Researcher: The target is a bacterial protein containing a DUF1203 domain, and the binder is a 91-residue minibinder.

The target sequence: MSFRILGLAPDQFQPLFSLSDAELEKIGARRLFADEPGMPCRVSMAHAELGEELLLLNFEHQPANTPYRATHAIYVRKLAKHAFTTVDSVPEILATRLLAVRAYNAEHMMIDAEIVEGILVTELFERFFADPQTSYLHVHNARRGCYAGRVERYDGDGSKGKYTN

The starting binder: RSPPERAFELIVSSPEAALEALRRYGGGDIDRFADWYEEAARSDPEMLAQAQLARRGVARIRRQDPGISDEQAMAKYGRIRRIRHLYGDRI

This is the structural model for those sequences.
């Protein structure tokens, strides 16, 4: 089986970059400029370059009306113009983290979860997707819990709908 | 420091140091390195976990790039583990 990994759609974040720092603070967001390596974007699924503008914001990565409805912090680069996508490959920002992977069914209930070193994460994707009840996966940083990406089975159709989750 | 602790330090220091570990402990053969690493670490649970991770991580790298050389695979493994070690807790 094949899988694809999806970043978030940038359209939902782009208007936020036009807000003042005071307006951002009112919605719990922060403007930052990367001053160290290792600041990962959830749209491009790449680390920001030094000096690059980002937002740190609270994002509802699981908006479904279930007990698993959840939000957490994410970074988004101002320059990230396209949602990341890849097939059967894991971006470096995931491979270099300790990850929590959460499996959801079609009703958005969490049916399984596991912690794994990111370098080994494809083994876990294959295991979870062997269960026919698995609809999609969410990847989080294991320690801080921050949302890191969405994973779906890939069936060879390169066209995509909306990438909001 | 024990030999498996030294191997871990080399792996996470730089790509060049990771290649030194491959040469010193595996004779340039990554499967011999992995065998040595697990055996050397057998009585140290933390180092045994690192040794088992090295074997499985290299196997994943080879699966995704079947033509990769042992030196290239070790350097790629070292890069991933160095970033994990230095920056892996960032959100």
């Amino acid at each position: 089986m094949s899988f694809r990994i999806l970043g978030l759609a940038p359209d939902q974040f782009q208007p936020l970059f036009s807000l003042s720092d005071a307006e951002l603070e009112k919605i719990g967001a922060r403007r930052l400029f990367a001053d160290e390596p290792g600041m990962p974007c959830r749209v491009s699924m790449a680390h920001a370059e030094l000096g690059e503008e980002l937002l740190l914001l609270n994002f509802e990565h699981q908006p479904a009306n279930t007990p698993y409805r959840a939000t957490h912090a994410i970074y988004v680069r101002k320059l990230a113009k396209h949602a990341f996508t890849t097939v059967d490959s894991v971006p470096e920002i995931l491979a270099t983290r300790l990850l929590a992977v959460r499996a959801y069914n079609a009703e958005h209930m969490m049916i399984d979860a596991e912690i794994v070193e990111g370098i080994l994460v494809t083994e876990l994707f294959e295991r979870f997707f062997a269960d026919p009840q698995t609809s999609y996966l969410h990847v989080h940083n294991a320690r801080r819990g921050c949302y890191a990406g969405r994973v779906e089975r890939y069936d060879g159709d390169g066209s995509k709908g909306k990438y909001t989750n | 420091r024990s030999p498996p602790e030294r191997a871990f330090e080399l792996i996470v220091s730089s790509p060049e140091a990771a290649l030194e570990a491959l040469r010193r402990y595996g004779g340039g053969d990554i499967d011999r390195f992995a065998d040595w690493y697990e055996e050397a670490a057998r009585s140290d649970p933390e180092m045994l976990a690192q040794a088992q991770l090295a074997r499985r991580g290299v196997a994943r790298i080879r699966r995704q790039d079947p033509g990769i050389s042992d030196e290239q695979a070790m350097a790629k493994y070292g890069r991933i583990r160095r970033i994990r070690h230095l920056y892996g807790d960032r959100i």

What is the site like?

Modeller: Its nonpolar patch includes the target's I119 and L120, with T96 nearby. Around it lie the acidic E92, E117, E123 and E126, and loops carrying E36 and R143. The binder meets it with helices 4 and 5 and its C-terminal tail. Every structure and binding verdict here comes from computation, not experiment. Each round is compared with the parent sequence, the best design up to that point.

Researcher: The first round is I80->Q, in helix 5, where isoleucine packs against the target's T96 and I119. What happens?

Modeller: The variant is predicted to bind far more weakly. Glutamine reaches the same residues, but probably pays for burying a polar amide against a largely nonpolar surface.

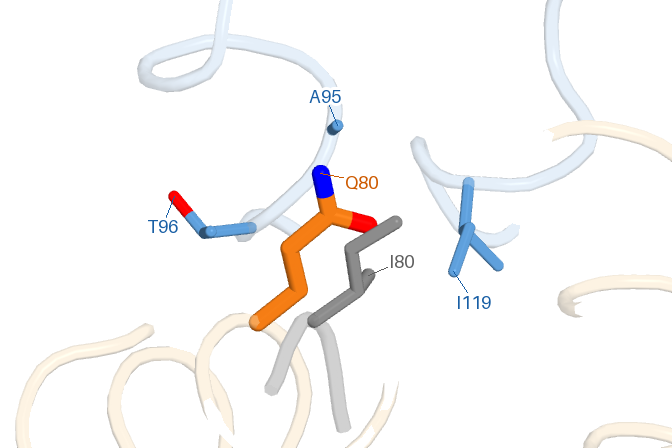
I80->Q beside the target's A95, T96 and I119, with the old side chain gray, the new one orange and target residues blue. In every panel, a dashed line is a polar contact in that particular model; some don't hold up in repeat predictions, and the text doesn't count them.

Researcher: What about G57->V in helix 4? The glycine only grazes the target's I119 and L120.

Modeller: It ranks lower. Valine packs on the target's I119, but the binder's Y77 and I80 lose their hold on that residue. The added bulk seems to displace useful neighbours.

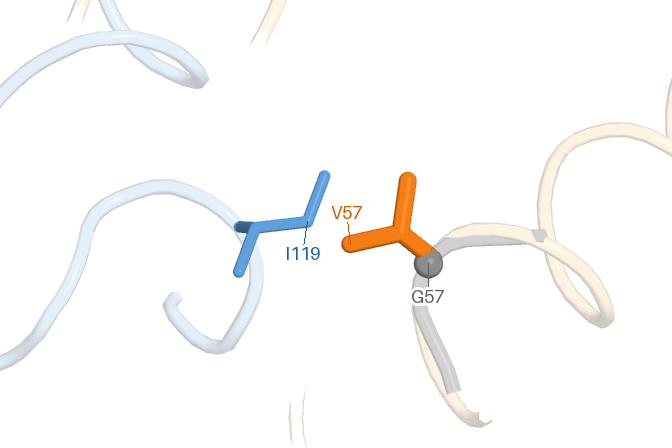
G57->V near the target's I119, with the old binder laid onto the new pose.

Researcher: Y77 in helix 5 also rests on the target's I119. How does Y77->K fare?

Modeller: It comes out far behind in the prediction, with no reliable bound arrangement. A flexible, charged lysine is presumably a poor substitute for a broad ring covering a hydrophobic side chain.

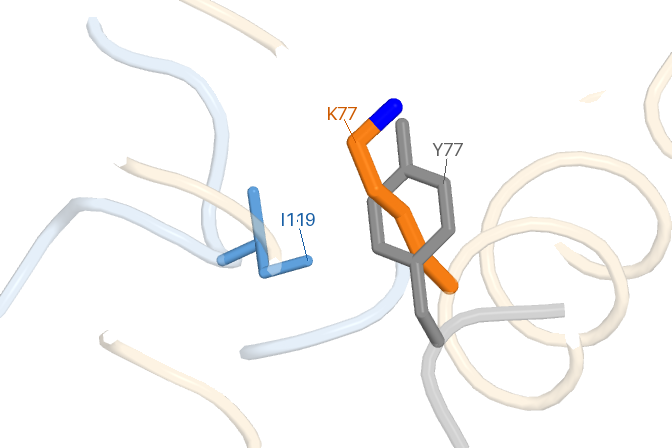
Y77->K next to the target's I119.

Researcher: Next is R60->A/R84->I. R60 in helix 4 brushes the target's I119, L120 and T122. R84 in helix 5 lies against the target's T96, R97 and L98, pairs with E117, and sits near the like-charged R143.

Modeller: That is a much poorer predicted binder, and its placement is uncertain. Losing the salt bridge could contribute, as could shortening residue 60, but their effects cannot be separated.

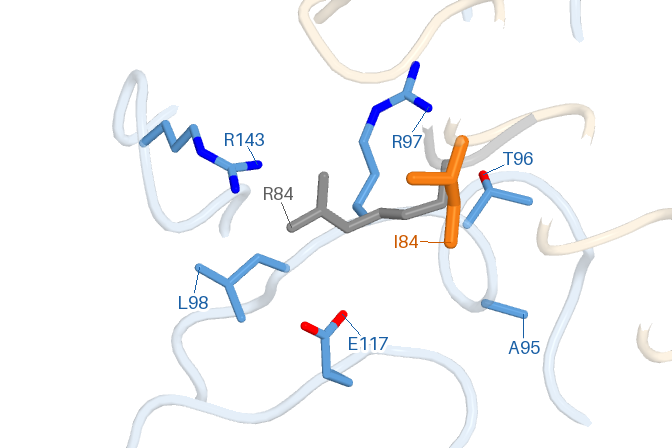
R84->I among the target's T96, R97, L98, E117 and R143.

Researcher: And A21->V/I83->L/I91->Q? A21 in helix 2 has no stable contact, and I83 in helix 5 packs on the target's E92 and T96. The terminal I91 touches the target's L56, A73, Y75, R144 and C146, its backbone hydrogen-bonding to R42.

Modeller: This ranks higher and becomes the parent sequence. V21 stays off the interface, L83 keeps the same partners, and Q91 adds hydrogen bonds to the backbone of the target's G145 and C146. Those bonds may help, though no single replacement can take the credit.

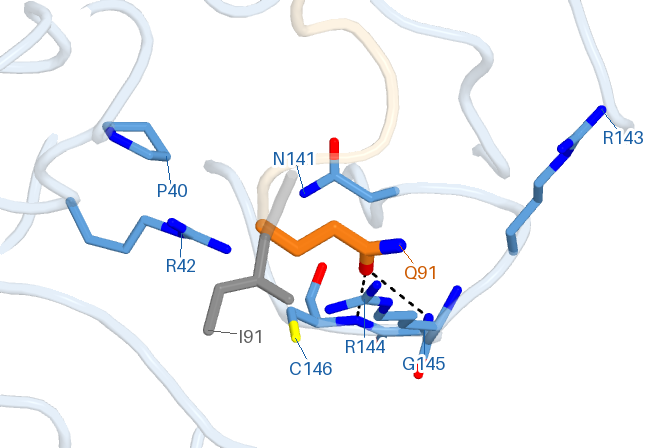
I91->Q with the target's R42, N141, R144, G145 and C146.

Researcher: Then comes Q64->E/L86->E. Q64 in helix 4 lightly touches the target's D88, V90 and T122, while L86 in helix 5 has no lasting partner.

Modeller: The pair is expected to help, and both are carried forward. E64 packs on the target's S89 and hydrogen-bonds to the V90 backbone, while E86 just skims P37. A carboxylate is a good acceptor for a backbone NH, but either replacement could be responsible.

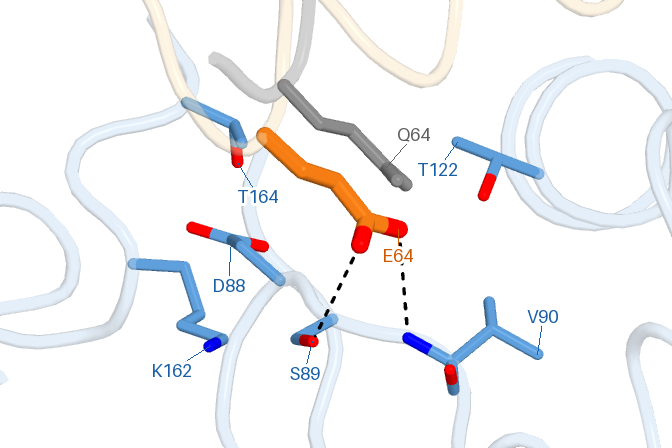
Q64->E beside the target's D88, S89, V90 and T122.

Researcher: What of R60->Q/E64->Q/R81->M? R60 now grazes the target's V90, A95 and I119, E64 holds S89 and V90, and R81 in helix 5 forms a salt bridge with E117.

Modeller: The ranking is essentially unchanged, so the parent sequence stays. Q60 hydrogen-bonds to the target's T122 and E123, Q64 retains the bond to V90, and M81 trades its salt bridge for packing on I119. Gains and losses may cancel.

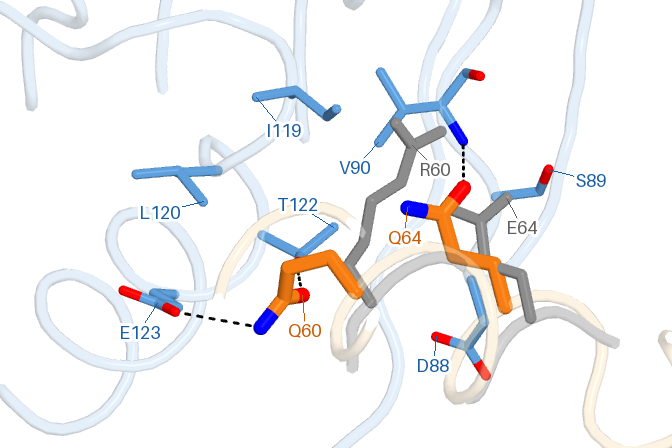
E64->Q and R60->Q with the target's S89, V90, L120, T122 and E123.

Researcher: Consider L83->N/D89->Q/Q91->Y. L83 sits on the target's E92 and T96. In the tail, D89 is loosely against the target's R143 and R144, and Q91 packs on C146.

Modeller: Predicted binding is weaker. N83 loses the target's E92, Q89 packs on R143, and Y91 shifts toward E36, P40 and Y75. A shorter, polar residue 83 or the loss of negative charge at 89 might outweigh the ring's new contacts.

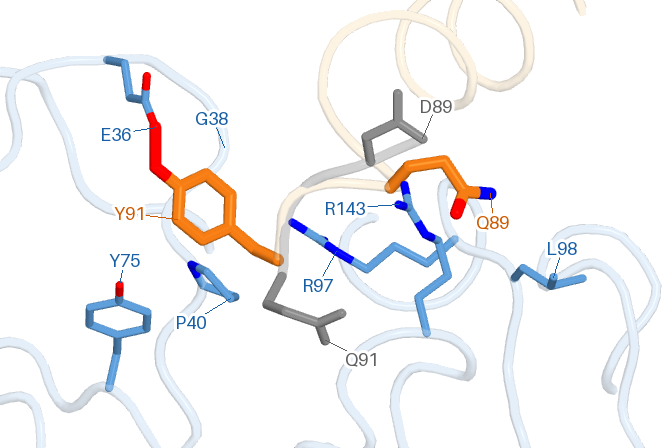
Q91->Y and D89->Q with the target's E36, P40, Y75 and R143.

Researcher: How about R56->I/Q91->F? R56 in helix 4 lies along the target's L120 and pairs with E123, while Q91 rests on C146.

Modeller: It ranks much lower. I56 keeps the target's L120 but cannot pair with E123, and F91 moves onto P40 and Y75. The binder's R81 also loses its bridge to the target's E117. Lost charge pairing is a plausible cause, though the ring may contribute.

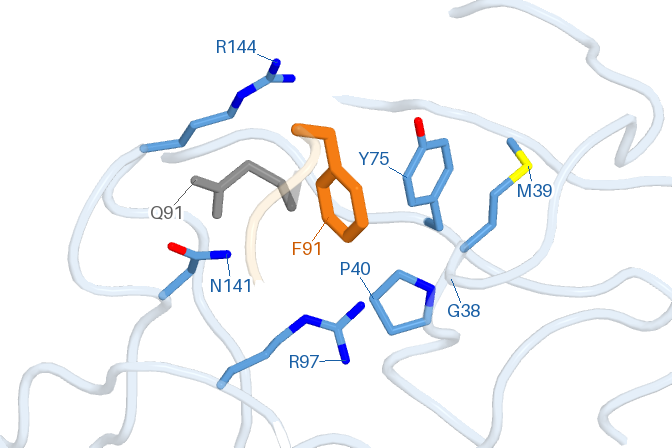
Q91->F near the target's P40 and Y75.

Researcher: Now R56->Y/E64->R/R90->Y. R56 pairs with the target's E123, and E64 bonds to the V90 backbone. R90, in the tail, bridges to the target's E36 and hydrogen-bonds to the P37 backbone.

Modeller: Together they are expected to hurt badly, and no dependable complex emerges. Tyrosines cannot replace the salt bridges, and an arginine side chain cannot accept the backbone hydrogen bond. Any of these could matter.

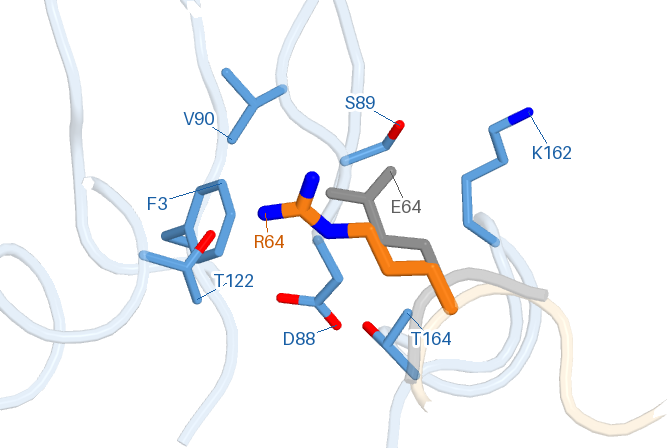
E64->R near the target's D88, S89 and V90, with the variant laid onto the earlier design's pose.

Researcher: What does R56->Y do alone, given the arginine's contacts with the target's L120 and E123?

Modeller: It falls far behind in the prediction. Tyrosine hardly reaches the target's L120, and the salt bridge is gone. Arginine apparently does double duty, laying its aliphatic stem on leucine and its charged tip against glutamate.

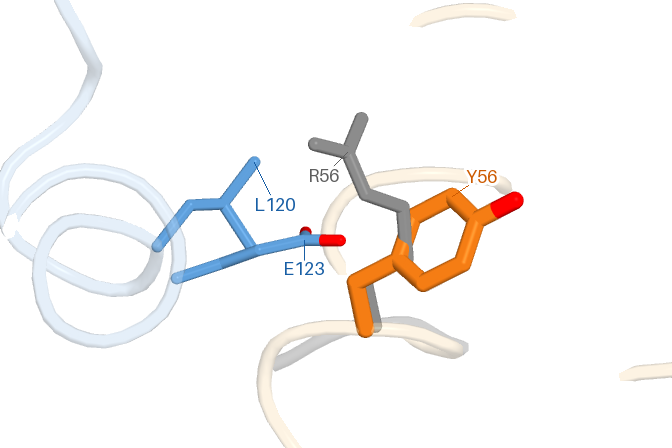
R56->Y beside the target's L120 and E123.

Researcher: Next, R63->F/L83->R. R63 in helix 4 pairs with the target's E126, and L83 packs against E92 and T96.

Modeller: The result is a far poorer predicted binder with no trustworthy docking. Phenylalanine cannot keep the charge pair, and arginine may fit badly in leucine's space despite the acid nearby. The blame cannot be divided.

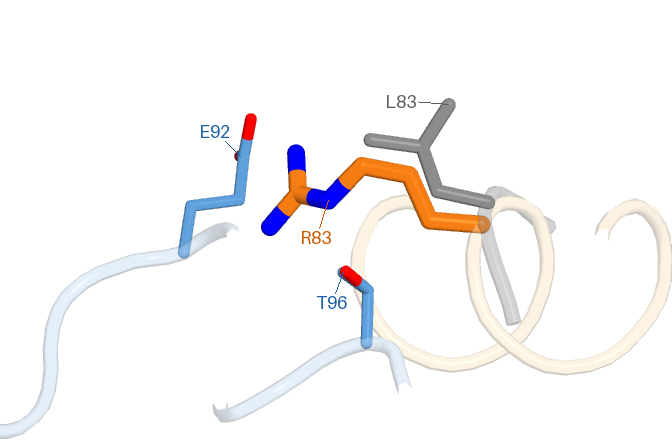
L83->R near the target's E92 and T96, with the variant laid onto the earlier design's pose.

Researcher: And R84->I/D89->Y/Q91->Y? R84 touches the target's T96 and R97 and pairs with E117. D89 skims the target's R143 and R144, and Q91 contacts C146.

Modeller: That ranks lower. I84 keeps the packing without the salt bridge, Y89 hydrogen-bonds to the target's E117, and Y91 lies against R97, N141 and R144. The rearranged tail seemingly fails to make up for what is lost. A complex is still modelled, so isoleucine at 84 does not always abolish the pose.

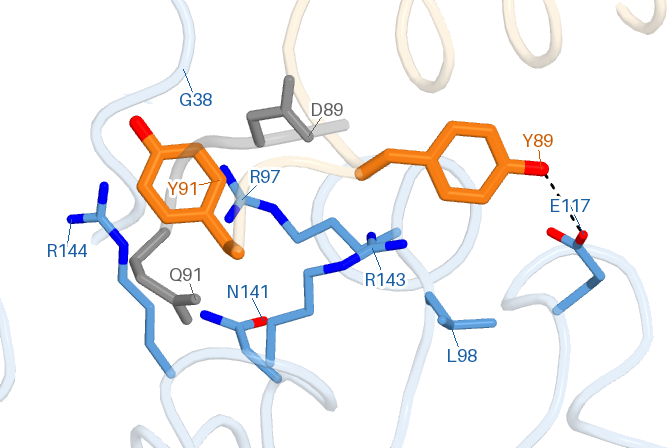
Q91->Y and D89->Y with the target's R97, E117, N141, R143 and R144.

Researcher: What about R60->L? The arginine makes only glancing contact with the target's V90, A95 and I119.

Modeller: This is predicted to bind more tightly and becomes the parent sequence. Leucine packs on the target's L120, T122 and E123, and the binder's I80 gains contact with the target's A95. A compact hydrophobic side chain probably fills this edge of the patch better than a long, charged one.

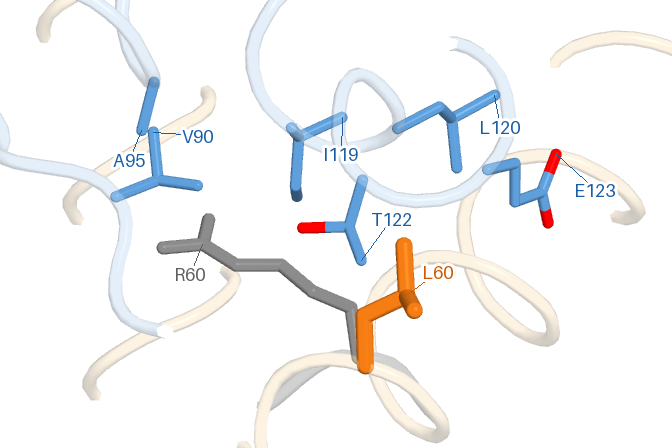
R60->L among the target's I119, L120, T122 and E123.

Researcher: Then R42->K/E64->Q/Q91->I. The binder's R42, in helix 3, has no persistent contact. E64 hydrogen-bonds to the target's S89 and V90, and Q91 now touches P40, Y75 and C146, its backbone bonding to R97.

Modeller: It comes out level, and nothing is carried forward. K42 remains off the interface, Q64 keeps the bond to the target's V90, and I91 packs on A73, Y75 and C146. This suggests that neither the charge at 64 nor the amide at 91 is essential.

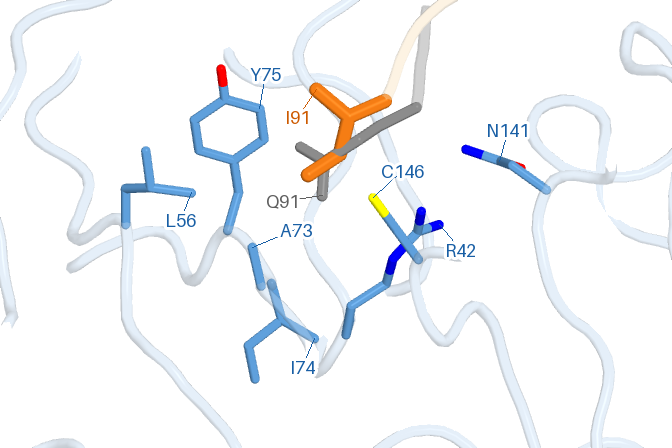
Q91->I with the target's A73, Y75 and C146.

Researcher: How does R56->F fare, replacing the arginine that spans the target's L120 and E123?

Modeller: It ranks far lower, without a credible bound pose. Phenylalanine offers nothing to the target's E123, which supports the inference that hydrophobic bulk cannot replace this salt bridge.

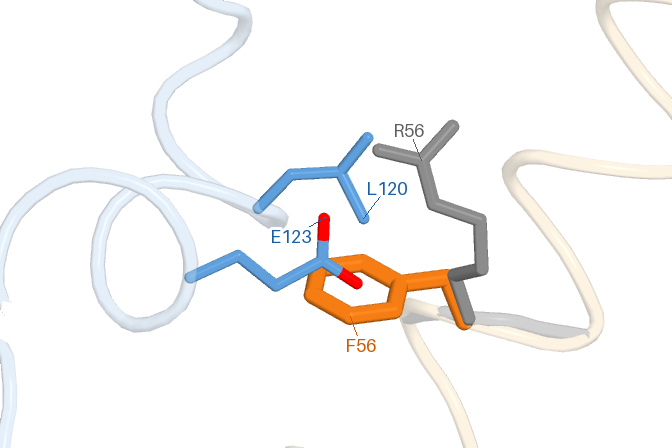
R56->F beside the target's L120 and E123, with the variant laid onto the earlier design's pose.

Researcher: What happens with E64->T/R79->H? E64 bonds to the target's S89 and V90, and R79 in helix 5 pairs with E92.

Modeller: The combination is expected to hurt. T64 only brushes the target's D88 and S89, and H79 makes a hydrogen bond to E92 in place of the salt bridge. Both are shorter, so reach may matter, along with the lost charge pair.

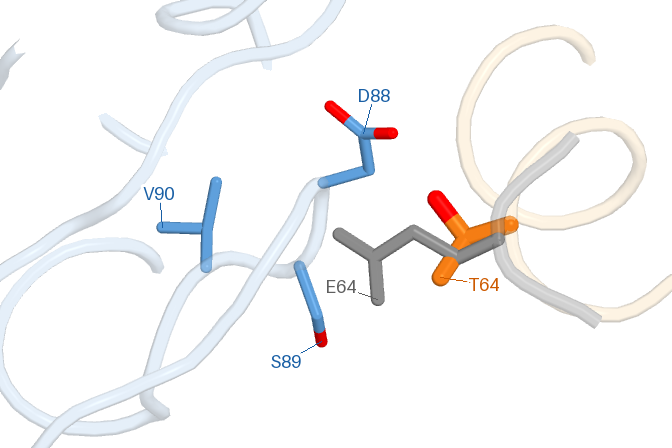
E64->T near the target's D88, S89 and V90.

Researcher: And I80->L, where isoleucine packs on the target's A95, T96 and I119?

Modeller: The prediction is about the same, so the parent sequence stands. Leucine loses the target's T96 but keeps A95 and I119. Set beside the glutamine result, this suggests that nonpolar character matters more than exact branching.

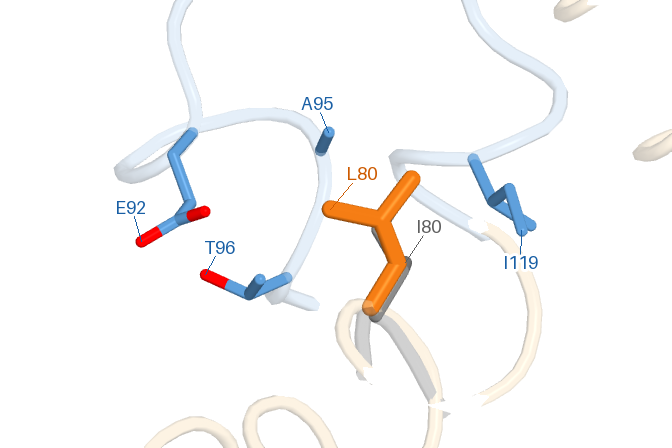
I80->L with the target's A95, T96 and I119.

Researcher: Which design is best overall?

Modeller: The one carrying A21->V/R60->L/Q64->E/I83->L/L86->E/I91->Q. It ranks far above the start, and its predicted interface is confident.

Its sequence: RSPPERAFELIVSSPEAALEVLRRYGGGDIDRFADWYEEAARSDPEMLAQAQLARRGVALIRREDPGISDEQAMAKYGRIRRLRHEYGDRQ

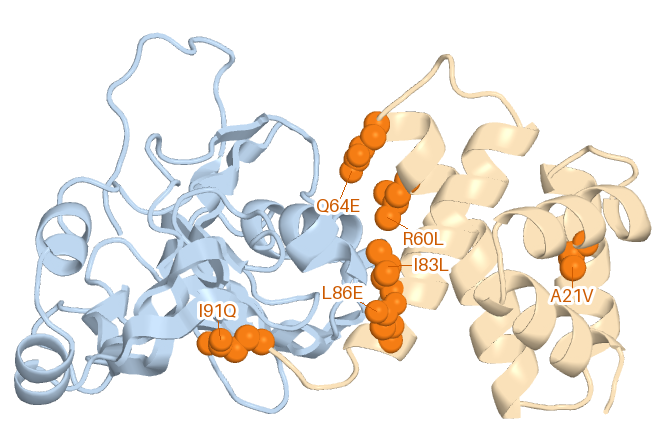
The whole final complex, with the target pale blue, the binder pale orange and side chains that differ from the start as orange spheres.

Researcher: So what does this target want from a binder?

Modeller: The predictions favor a hydrophobic centre over the target's I119, L120 and T96, built from the binder's L53, L60, Y77, isoleucine or leucine at 80, and L83, with glycine leaving room at 57.

Around it they favor arginines facing the target's acids. The clearest case is the binder's R56 with the target's E123. The binder's R63, R79 and R84 pair with the target's E126, E92 and E117, though they were only replaced alongside other residues. The bridges from the binder's R81 and R90 appear more dispensable. Glutamate or glutamine suits binder position 64, reaching the target's V90 backbone, and glutamine or isoleucine suits 91.

The predictions argue against polar replacements such as lysine at 77 or glutamine at 80, extra bulk at 57, and giving up arginine at 56. Aromatic residues in the binder's tail appear only in lower-ranked combinations, so they deserve caution even when they add contacts.